# Interface mutations in a minibinder against a cupin domain-containing protein

The target is a cupin domain-containing protein from the Terrabacteria group.

Target sequence: MKQVALSELADQPVSHNPAILKKVMLACGDLPVLTNFSQARFGPGQVSPGHIHTDMAEVFFTENGRGEIEVDGVIVVLTPGRCVAVSAGEWHEIRAGEEGLVLTYFGLQV

Starting minibinder sequence: GIYKEKISEEELIEYLEKADKVIVQVDTRGNLYAAVFRDGKLLIEAKITKEQKEIVEKYHPDYVEQIGASL

Predicted starting complex, target first:
């Protein structure tokens, strides 16, 4: 068994925008297939620039705030309770609105 | 974009000399990617070799390594 609380975790930079901070609850190697289980907190207007993962799929769940995710040219508005799955090979960019955006997310090896 | 599938050693060093922060991502297949920043801006992201990662370590021994990084 592994358990953690968010309040116990140090902030880490998001790979493509180090001004966005995340907390990694489960790391690569903790469970089979799981690459990470994390929460990111975007400040107002912050953007995680578009990129592709060829080796994993990702799931993004909106905890709080508002923003959007663009996946291969299709825009989905992110509000609390929205769940978006991004397949391996799909380009995606995440953009926080003026109230900021909090995402819980994880990756699955493909 | 500012992504390169391949970068020369000379060009990598030019970016590393300008940089104030570097993040190296390791994907689940062992591929390495360097994201190079200055003043909070991404200067370049490039797929790098193991030898080029040693160059990153030399210029930025405080680089952040992320395995299975996403978002």
């Amino acid at each position: 068994m592994k358990q953690v609380a968010l309040s116990e975790l140090a902030d880490q930079p998001v790979s493509h925008n180090p001004a966005i901070l995340k907390k990694v609850m489960l790391a690569c190697g903790d469970l089979p297939v799981l690459t990470n289980f994390s929460q990111a907190r975007f400040g107002p207007g912050q953007v995680s620039p578009g990129h592709i993962h060829t080796d994993m799929a990702e799931v993004f769940f909106t905890e709080n705030g508002r923003g959007e995710i663009e996946v291969d040219g299709v825009i989905v508005v992110l509000t609390p309770g929205r769940c978006v799955a991004v397949s391996a090979g799909e380009w995606h960019e995440i953009r926080a609105g003026e109230e900021g955006l909090v995402l819980t997310y994880f990756g699955l090896q493909v | 974009g500012i992504y390169k599938e391949k970068i020369s050693e000379e060009e990598l060093i030019e970016y590393l000399e300008k940089a104030d922060k570097v993040i190296v991502q390791v994907d689940t297949r062992g591929n390495l990617y360097a994201a190079v920043f200055r003043d909070g801006k991404l200067l370049i992201e490039a797929k790098i070799t193991k030898e080029q990662k040693e160059i990153v370590e030399k210029y930025h021994p405080d680089y952040v390594e992320q395995i299975g990084a996403s978002l």

All structures and effects on binding described here are computed predictions, not measurements.

## The binder's strands and the loop beside target Asp55

The first mutant, I67S, replaces an isoleucine in the binder's fourth strand that rests against target Cys28. It is predicted to bind more weakly than the starting design, which remains the running best. The mutant cannot be placed reliably on the target, so its contacts are unknown, but a small polar serine probably gives up a useful nonpolar contact.

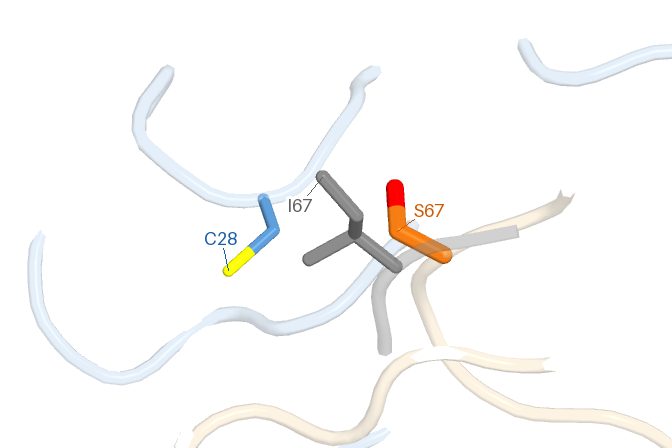
I67S beside target Cys28, with the old side chain in gray, the new one in orange and the target in blue. In every panel, a dashed line is a polar contact in that particular model; the text follows the consensus of the predictions, so the two can differ.

The next mutant combines K21V and E45T. Binder Lys21, in the first strand, lies against target Pro13 and Pro18, while binder Glu45, in the third, hydrogen-bonds to target His16. The pair comes out behind in the prediction, with no dependable model of the complex. The shorter side chains may fall short of their partners, though neither mutation can be blamed individually.

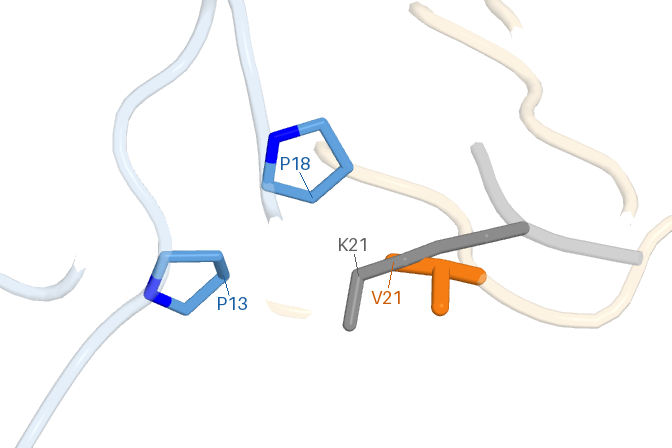
K21V with target Pro13 and Pro18.

F37R changes a second-strand phenylalanine that contacts target His16 and Pro18. Predicted binding is weaker than for the running best. The mutant's placement is uncertain, but a flexible, charged arginine is plausibly a poor substitute for a flat ring against these cyclic side chains.

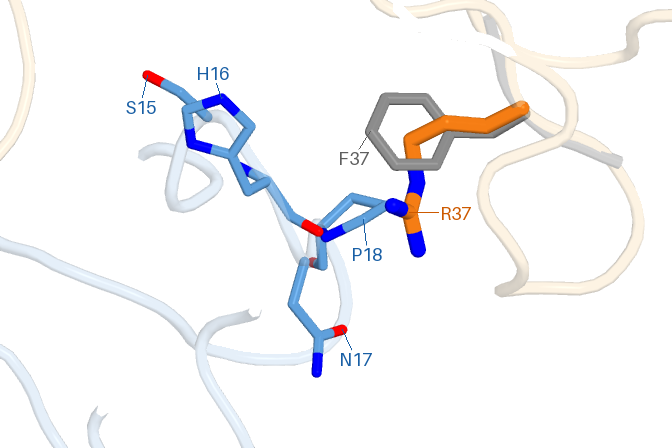
F37R laid onto the earlier design's pose, with target Ser15, His16, Asn17 and Pro18.

T28F alters a binder loop threonine that touches target Thr35 and Gln109 and hydrogen-bonds to target Asp55 through its backbone and side chain. This mutant falls behind in the prediction and has no well-defined binding mode. Phenylalanine lacks the hydroxyl and may be too large for this polar site.

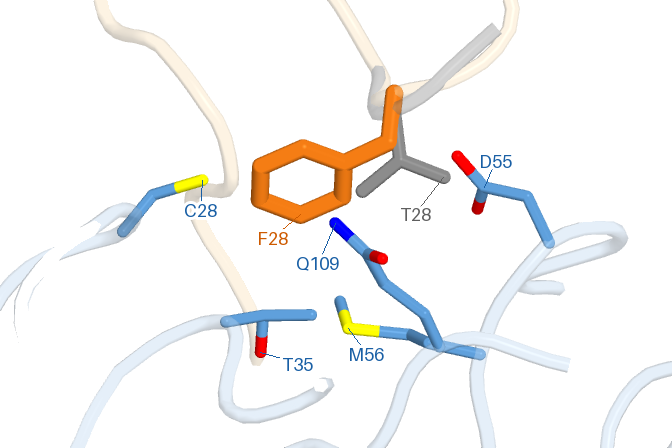
T28F among target Cys28, Thr35, Asp55, Met56 and Gln109.

Q25W and R29K are made together. Binder Gln25, in the first strand, touches and hydrogen-bonds to target Ser15; binder Arg29, in the following loop, bonds to the backbone of target Thr54 and lies against target Asp55. The mutant is predicted to bind more weakly. Without a trustworthy structure, the contacts cannot explain why.

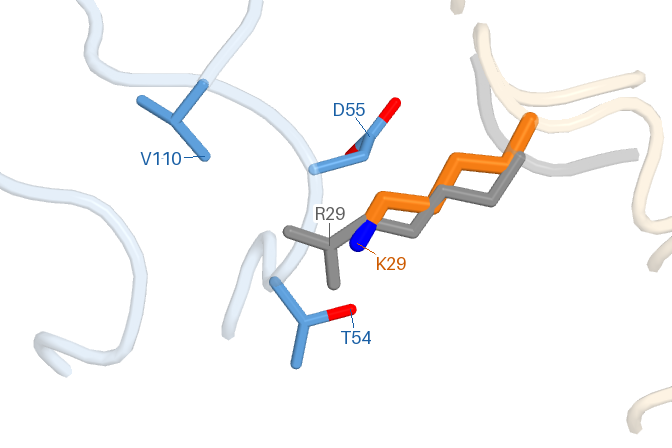
R29K with target Thr54, Asp55 and Val110.

In the binder's fourth strand, Q66F replaces a glutamine that hydrogen-bonds to target Ser15 and the backbone of target Pro13. The prediction puts it behind the starting design, which is still the running best. No reliable complex emerges, although the inability of a phenyl ring to make those bonds is a likely cause.

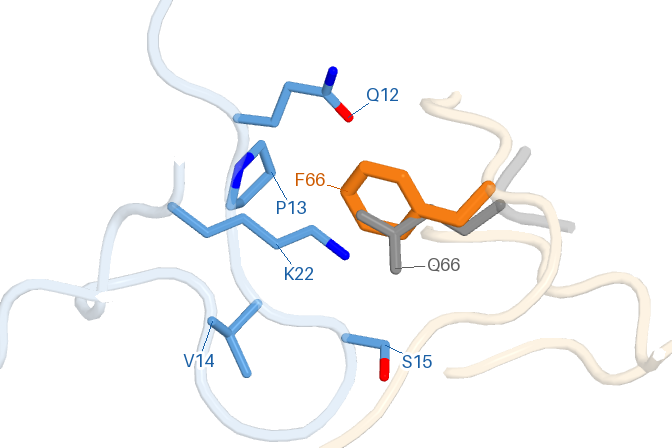
Q66F with target Gln12 through Ser15 and Lys22.

## The face against target Pro13 to Pro18

K21F puts an aromatic ring in place of the binder lysine that lies against target Pro13 and Pro18. It is predicted to bind far more tightly and becomes the running best. Phe21 contacts the same prolines, and their rings probably suit a flat, nonpolar partner better than a flexible, charged one. Elsewhere, binder Gln66 gains a hydrogen bond to target Lys22 and the backbone of binder Gly68 bonds to target Thr35, while binder Ser70 loses contact with target Met56.

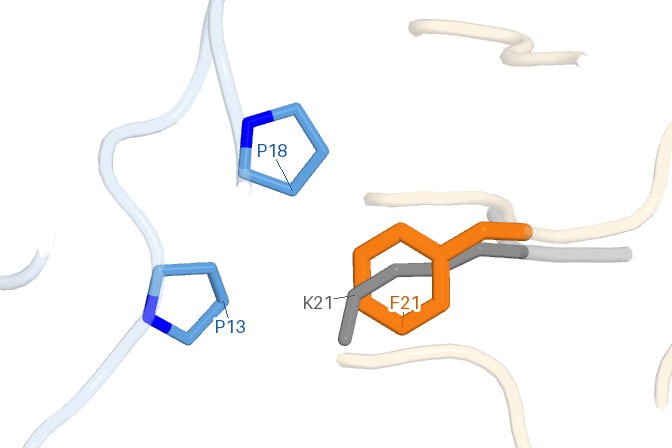
K21F with target Pro13 and Pro18.

A35N lengthens a second-strand alanine that only grazes target Ser15. The mutant comes out ahead in the prediction, and A35N is carried forward with K21F. Binder Asn35 hydrogen-bonds to the backbone of target Ser15, while binder Gln25 loses its bond to that residue. The benefit probably comes from an amide reaching a backbone group that alanine cannot satisfy.

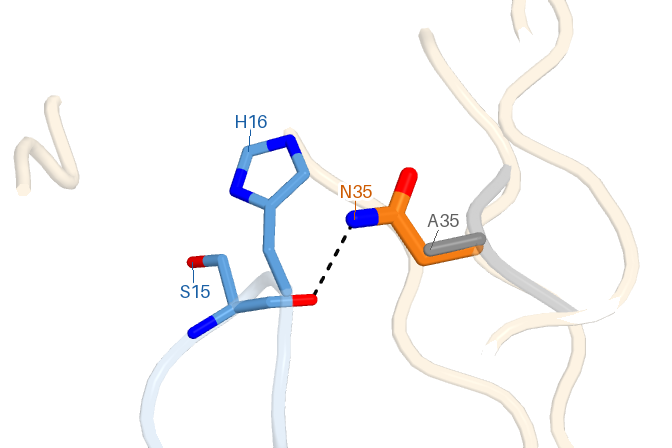
A35N with target Ser15 and His16.

Q25W is next paired with E57K. Binder Gln25 now simply rests on target Ser15, and binder Glu57, in the second helix, has no persistent contact with the target. The mutant is predicted to bind more weakly than the running best. Neither new side chain engages the target steadily. Binder Ser70 gains bonds to target Lys22 and Tyr105, but binder Glu45 and Ile67 stop packing against target His16 and Cys28, respectively, and binder Gly68 loses its bond to target Thr35. Tryptophan may shift how the binder sits, although the charge reversal could also contribute.

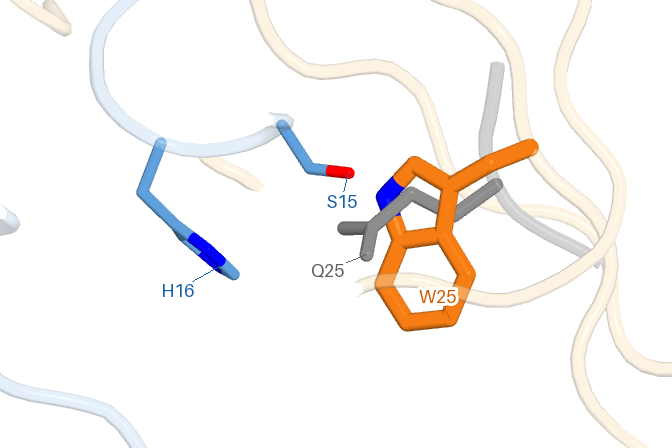
Q25W with target Ser15 and His16.

I23W enlarges a first-strand isoleucine that sits against target Pro13 and Ser15. It comes out far behind in the prediction. Trp23 touches the same residues, but binder Gln66 loses its bond to the target Pro13 backbone, and packing is lost between binder Glu45 and target His16 and between binder Thr28 and target Asp55. The indole appears too bulky to fit without disturbing other contacts.

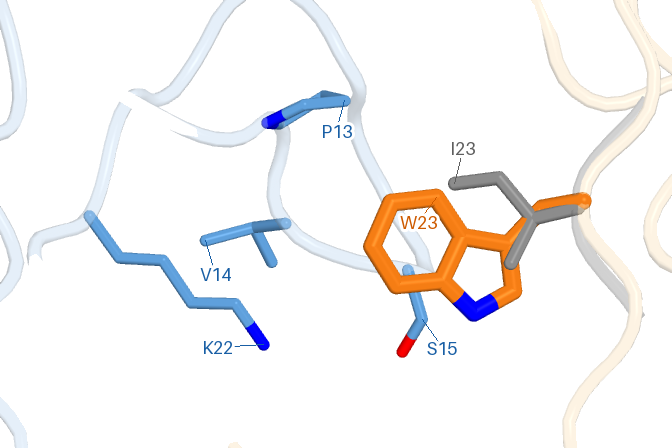
I23W with target Pro13, Val14, Ser15 and Lys22.

The combination of Q25W and R29K is now applied to the design carrying K21F and A35N. Here binder Gln25 touches target Ser15, and binder Arg29 meets target Asp55 and bonds to the target Thr54 backbone. Predicted binding is far weaker. Trp25 finds no lasting contact, and Lys29 stays beside Asp55 but lacks the backbone bond. The shifts elsewhere match those seen with Q25W and E57K, suggesting that tryptophan causes them and that losing arginine's bond adds a further cost.

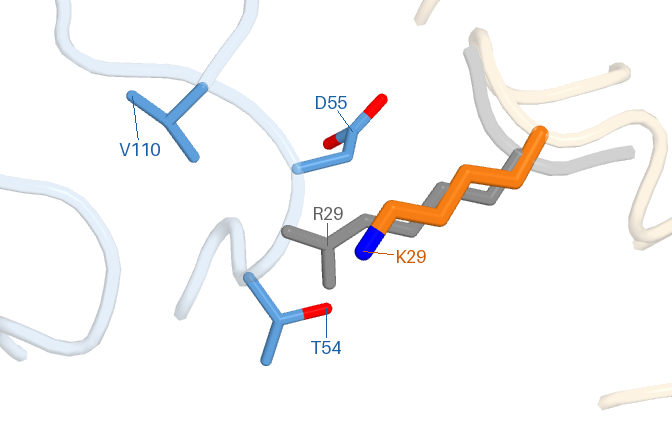
R29K beside target Thr54, Asp55 and Val110.

## The binder's C-terminal tail

L71Y changes the binder's last residue, a leucine nestled among target Val14, Phe42, Phe60, Ile94 and Tyr105, whose backbone hydrogen-bonds to target Ser48, His51 and Glu58. The mutant is predicted to bind far more weakly. Tyr71 instead lies against target His51, His53, Glu58 and Phe60 and bonds to His53. The residue's backbone bonds disappear, as do those of binder Gly68. The hydrophobic pocket probably cannot accept the longer, hydroxyl-bearing ring, which displaces the tail.

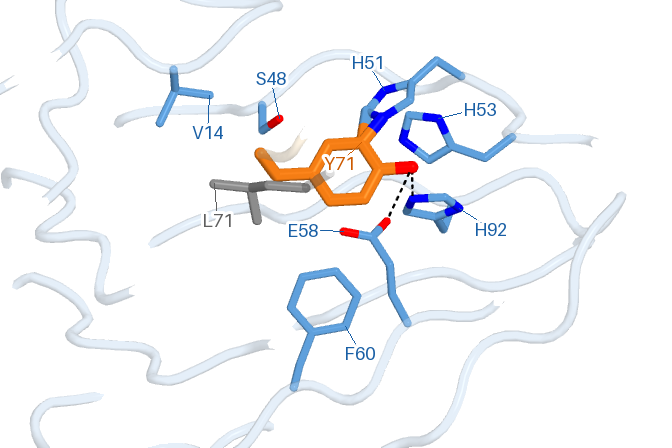
L71Y among target Val14, Ser48, His51, His53, Glu58, Phe60 and His92.

G68T adds a branched side chain to a tail glycine whose backbone bonds to target Thr35 and Asn36. The prediction places it behind the running best. Thr68 touches target Met56, but the backbone bonds are lost, and binder Ser70 trades its bonds to target Asn36 and Glu58 for bonds to target Lys22 and Tyr105. Glycine's small size and flexibility likely let the tail approach the target strand closely.

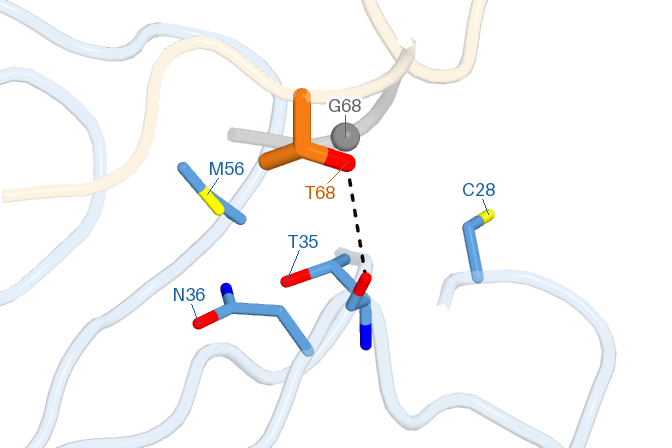
G68T with target Cys28, Thr35, Asn36 and Met56.

Q25Y and G68H together replace the binder glutamine resting on target Ser15 and the glycine bonded to target Thr35 and Asn36. This mutant comes out behind in the prediction. Tyr25 only brushes target Ser15 and His16, while His68 leans on target Cys28 and Thr35 without glycine's backbone bonds. Binder Ile67 leaves Cys28, and binder Ser70 again turns from target Asn36 toward Lys22 and Tyr105. Added bulk at either position could be responsible.

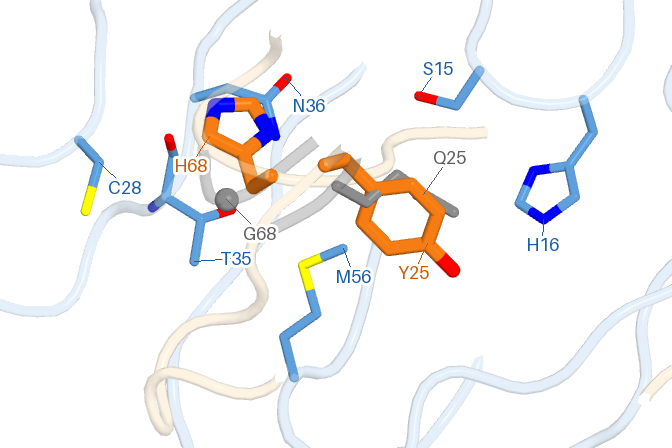
G68H and Q25Y with target Ser15, His16, Cys28, Thr35, Asn36 and Met56.

## Positions around target Ser15 to Lys22

Q25I and G40N change the same first-strand glutamine on target Ser15 and a binder loop glycine that scarcely reaches target Asn17 and Pro18. The mutant is predicted to bind more tightly, and both mutations join the running best. Ile25 keeps the contact with Ser15, and Asn40 settles against target Pro18 and Ala19. Binder Ser70 regains target Met56, while binder Gln66 loses its bond to Ser15. A compact, strand-favoring isoleucine and the added loop contact may each help, but their contributions are not separated.

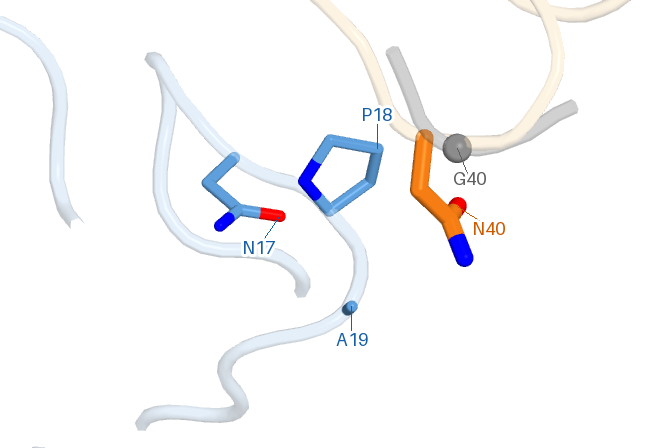
G40N with target Asn17, Pro18 and Ala19.

A69H replaces a tail alanine in glancing contact with target Ser15, Lys22, His53 and Met56. It falls behind in the prediction. His69 also makes only marginal contacts, binder Gln66 switches its bond from target Lys22 to Ser15, and binder Ser70 loses its bond to target Asn36 and its contact with Met56. The ring seems to unsettle its neighbors while adding little itself.

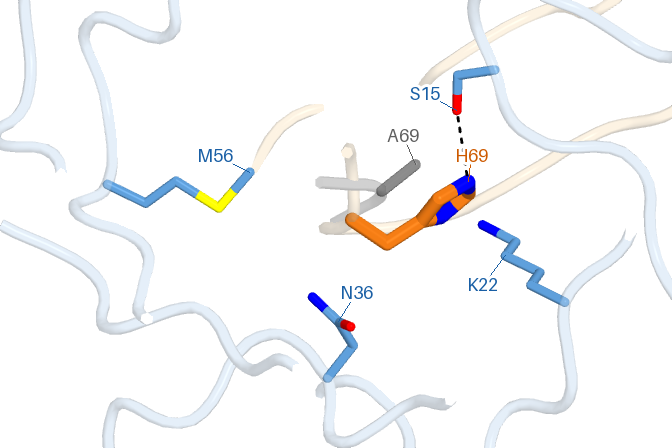
A69H with target Ser15, Lys22, Asn36 and Met56.

N40I exchanges the binder loop asparagine lying on target Pro18 and Ala19 for a nonpolar residue. The mutant is predicted to bind more weakly, so Asn40 stays. Ile40 touches the same residues, and binder Gln66 loses its bond to target Lys22. The local contacts do not explain the result; the loop may need a backbone shape that glycine and asparagine adopt more readily than isoleucine.

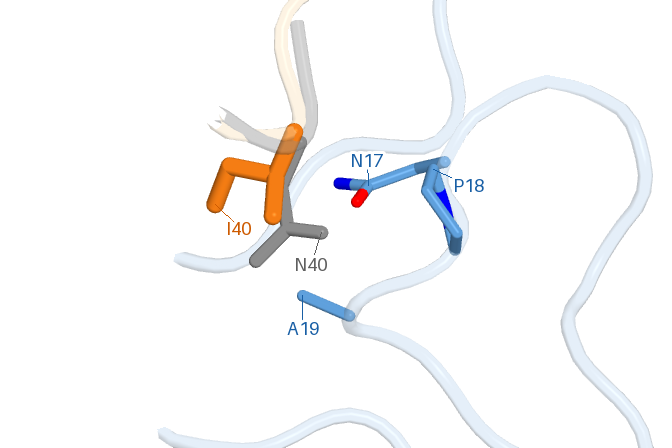
N40I with target Asn17, Pro18 and Ala19.

## The interface as a whole

The best design overall carries K21F, Q25I, A35N and G40N. It has a confidently modelled interface and is predicted to bind far more tightly than the starting design.

Final sequence: GIYKEKISEEELIEYLEKADFVIVIVDTRGNLYANVFRDNKLLIEAKITKEQKEIVEKYHPDYVEQIGASL

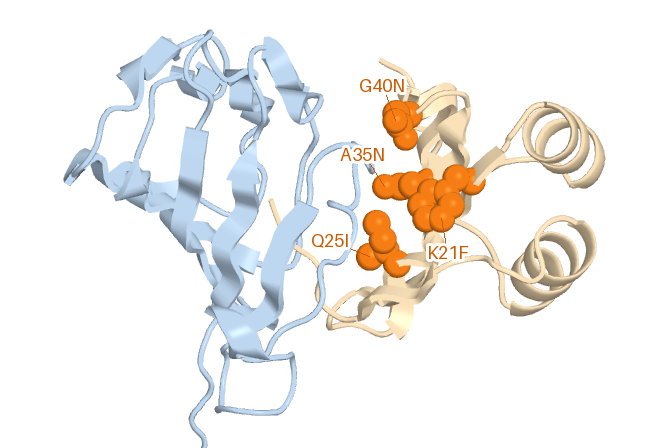
The final complex, with the target in pale blue, the binder in pale orange and side chains that differ from the start as orange spheres.

The predictions favor a binder whose sheet covers the target loop from Pro13 to Ala19 and whose tail reaches into a hydrophobic pocket. On the sheet, they favor phenylalanines at binder positions 21 and 37 against the target's prolines, and medium-sized side chains such as isoleucine at 23 and 25. Polar residues complete this face: binder Asn35 bonds to the target Ser15 backbone, binder Gln66 to target Lys22 and the Pro13 backbone, and binder Glu45 to target His16. In the binder's loops, asparagine is preferred over isoleucine at 40, while Thr28 and Arg29 supply hydrogen bonds around target Thr54 and Asp55. The preferences at binder positions 25, 29 and 45 rest only on combined mutations.

At the binder's C terminus, the predictions favor nonpolar Ile67 against target Cys28, small residues at 68 and 69, and Leu71 in the pocket, with the unvaried Ser70 bonding to target Asn36 and Glu58. They disfavor large rings at binder positions 23, 28 and probably 25, added bulk in the tail, a charged arginine at 37 and loss of the amide at 66. Added aromatic bulk is predicted to help only at position 21, where it meets the target's prolines.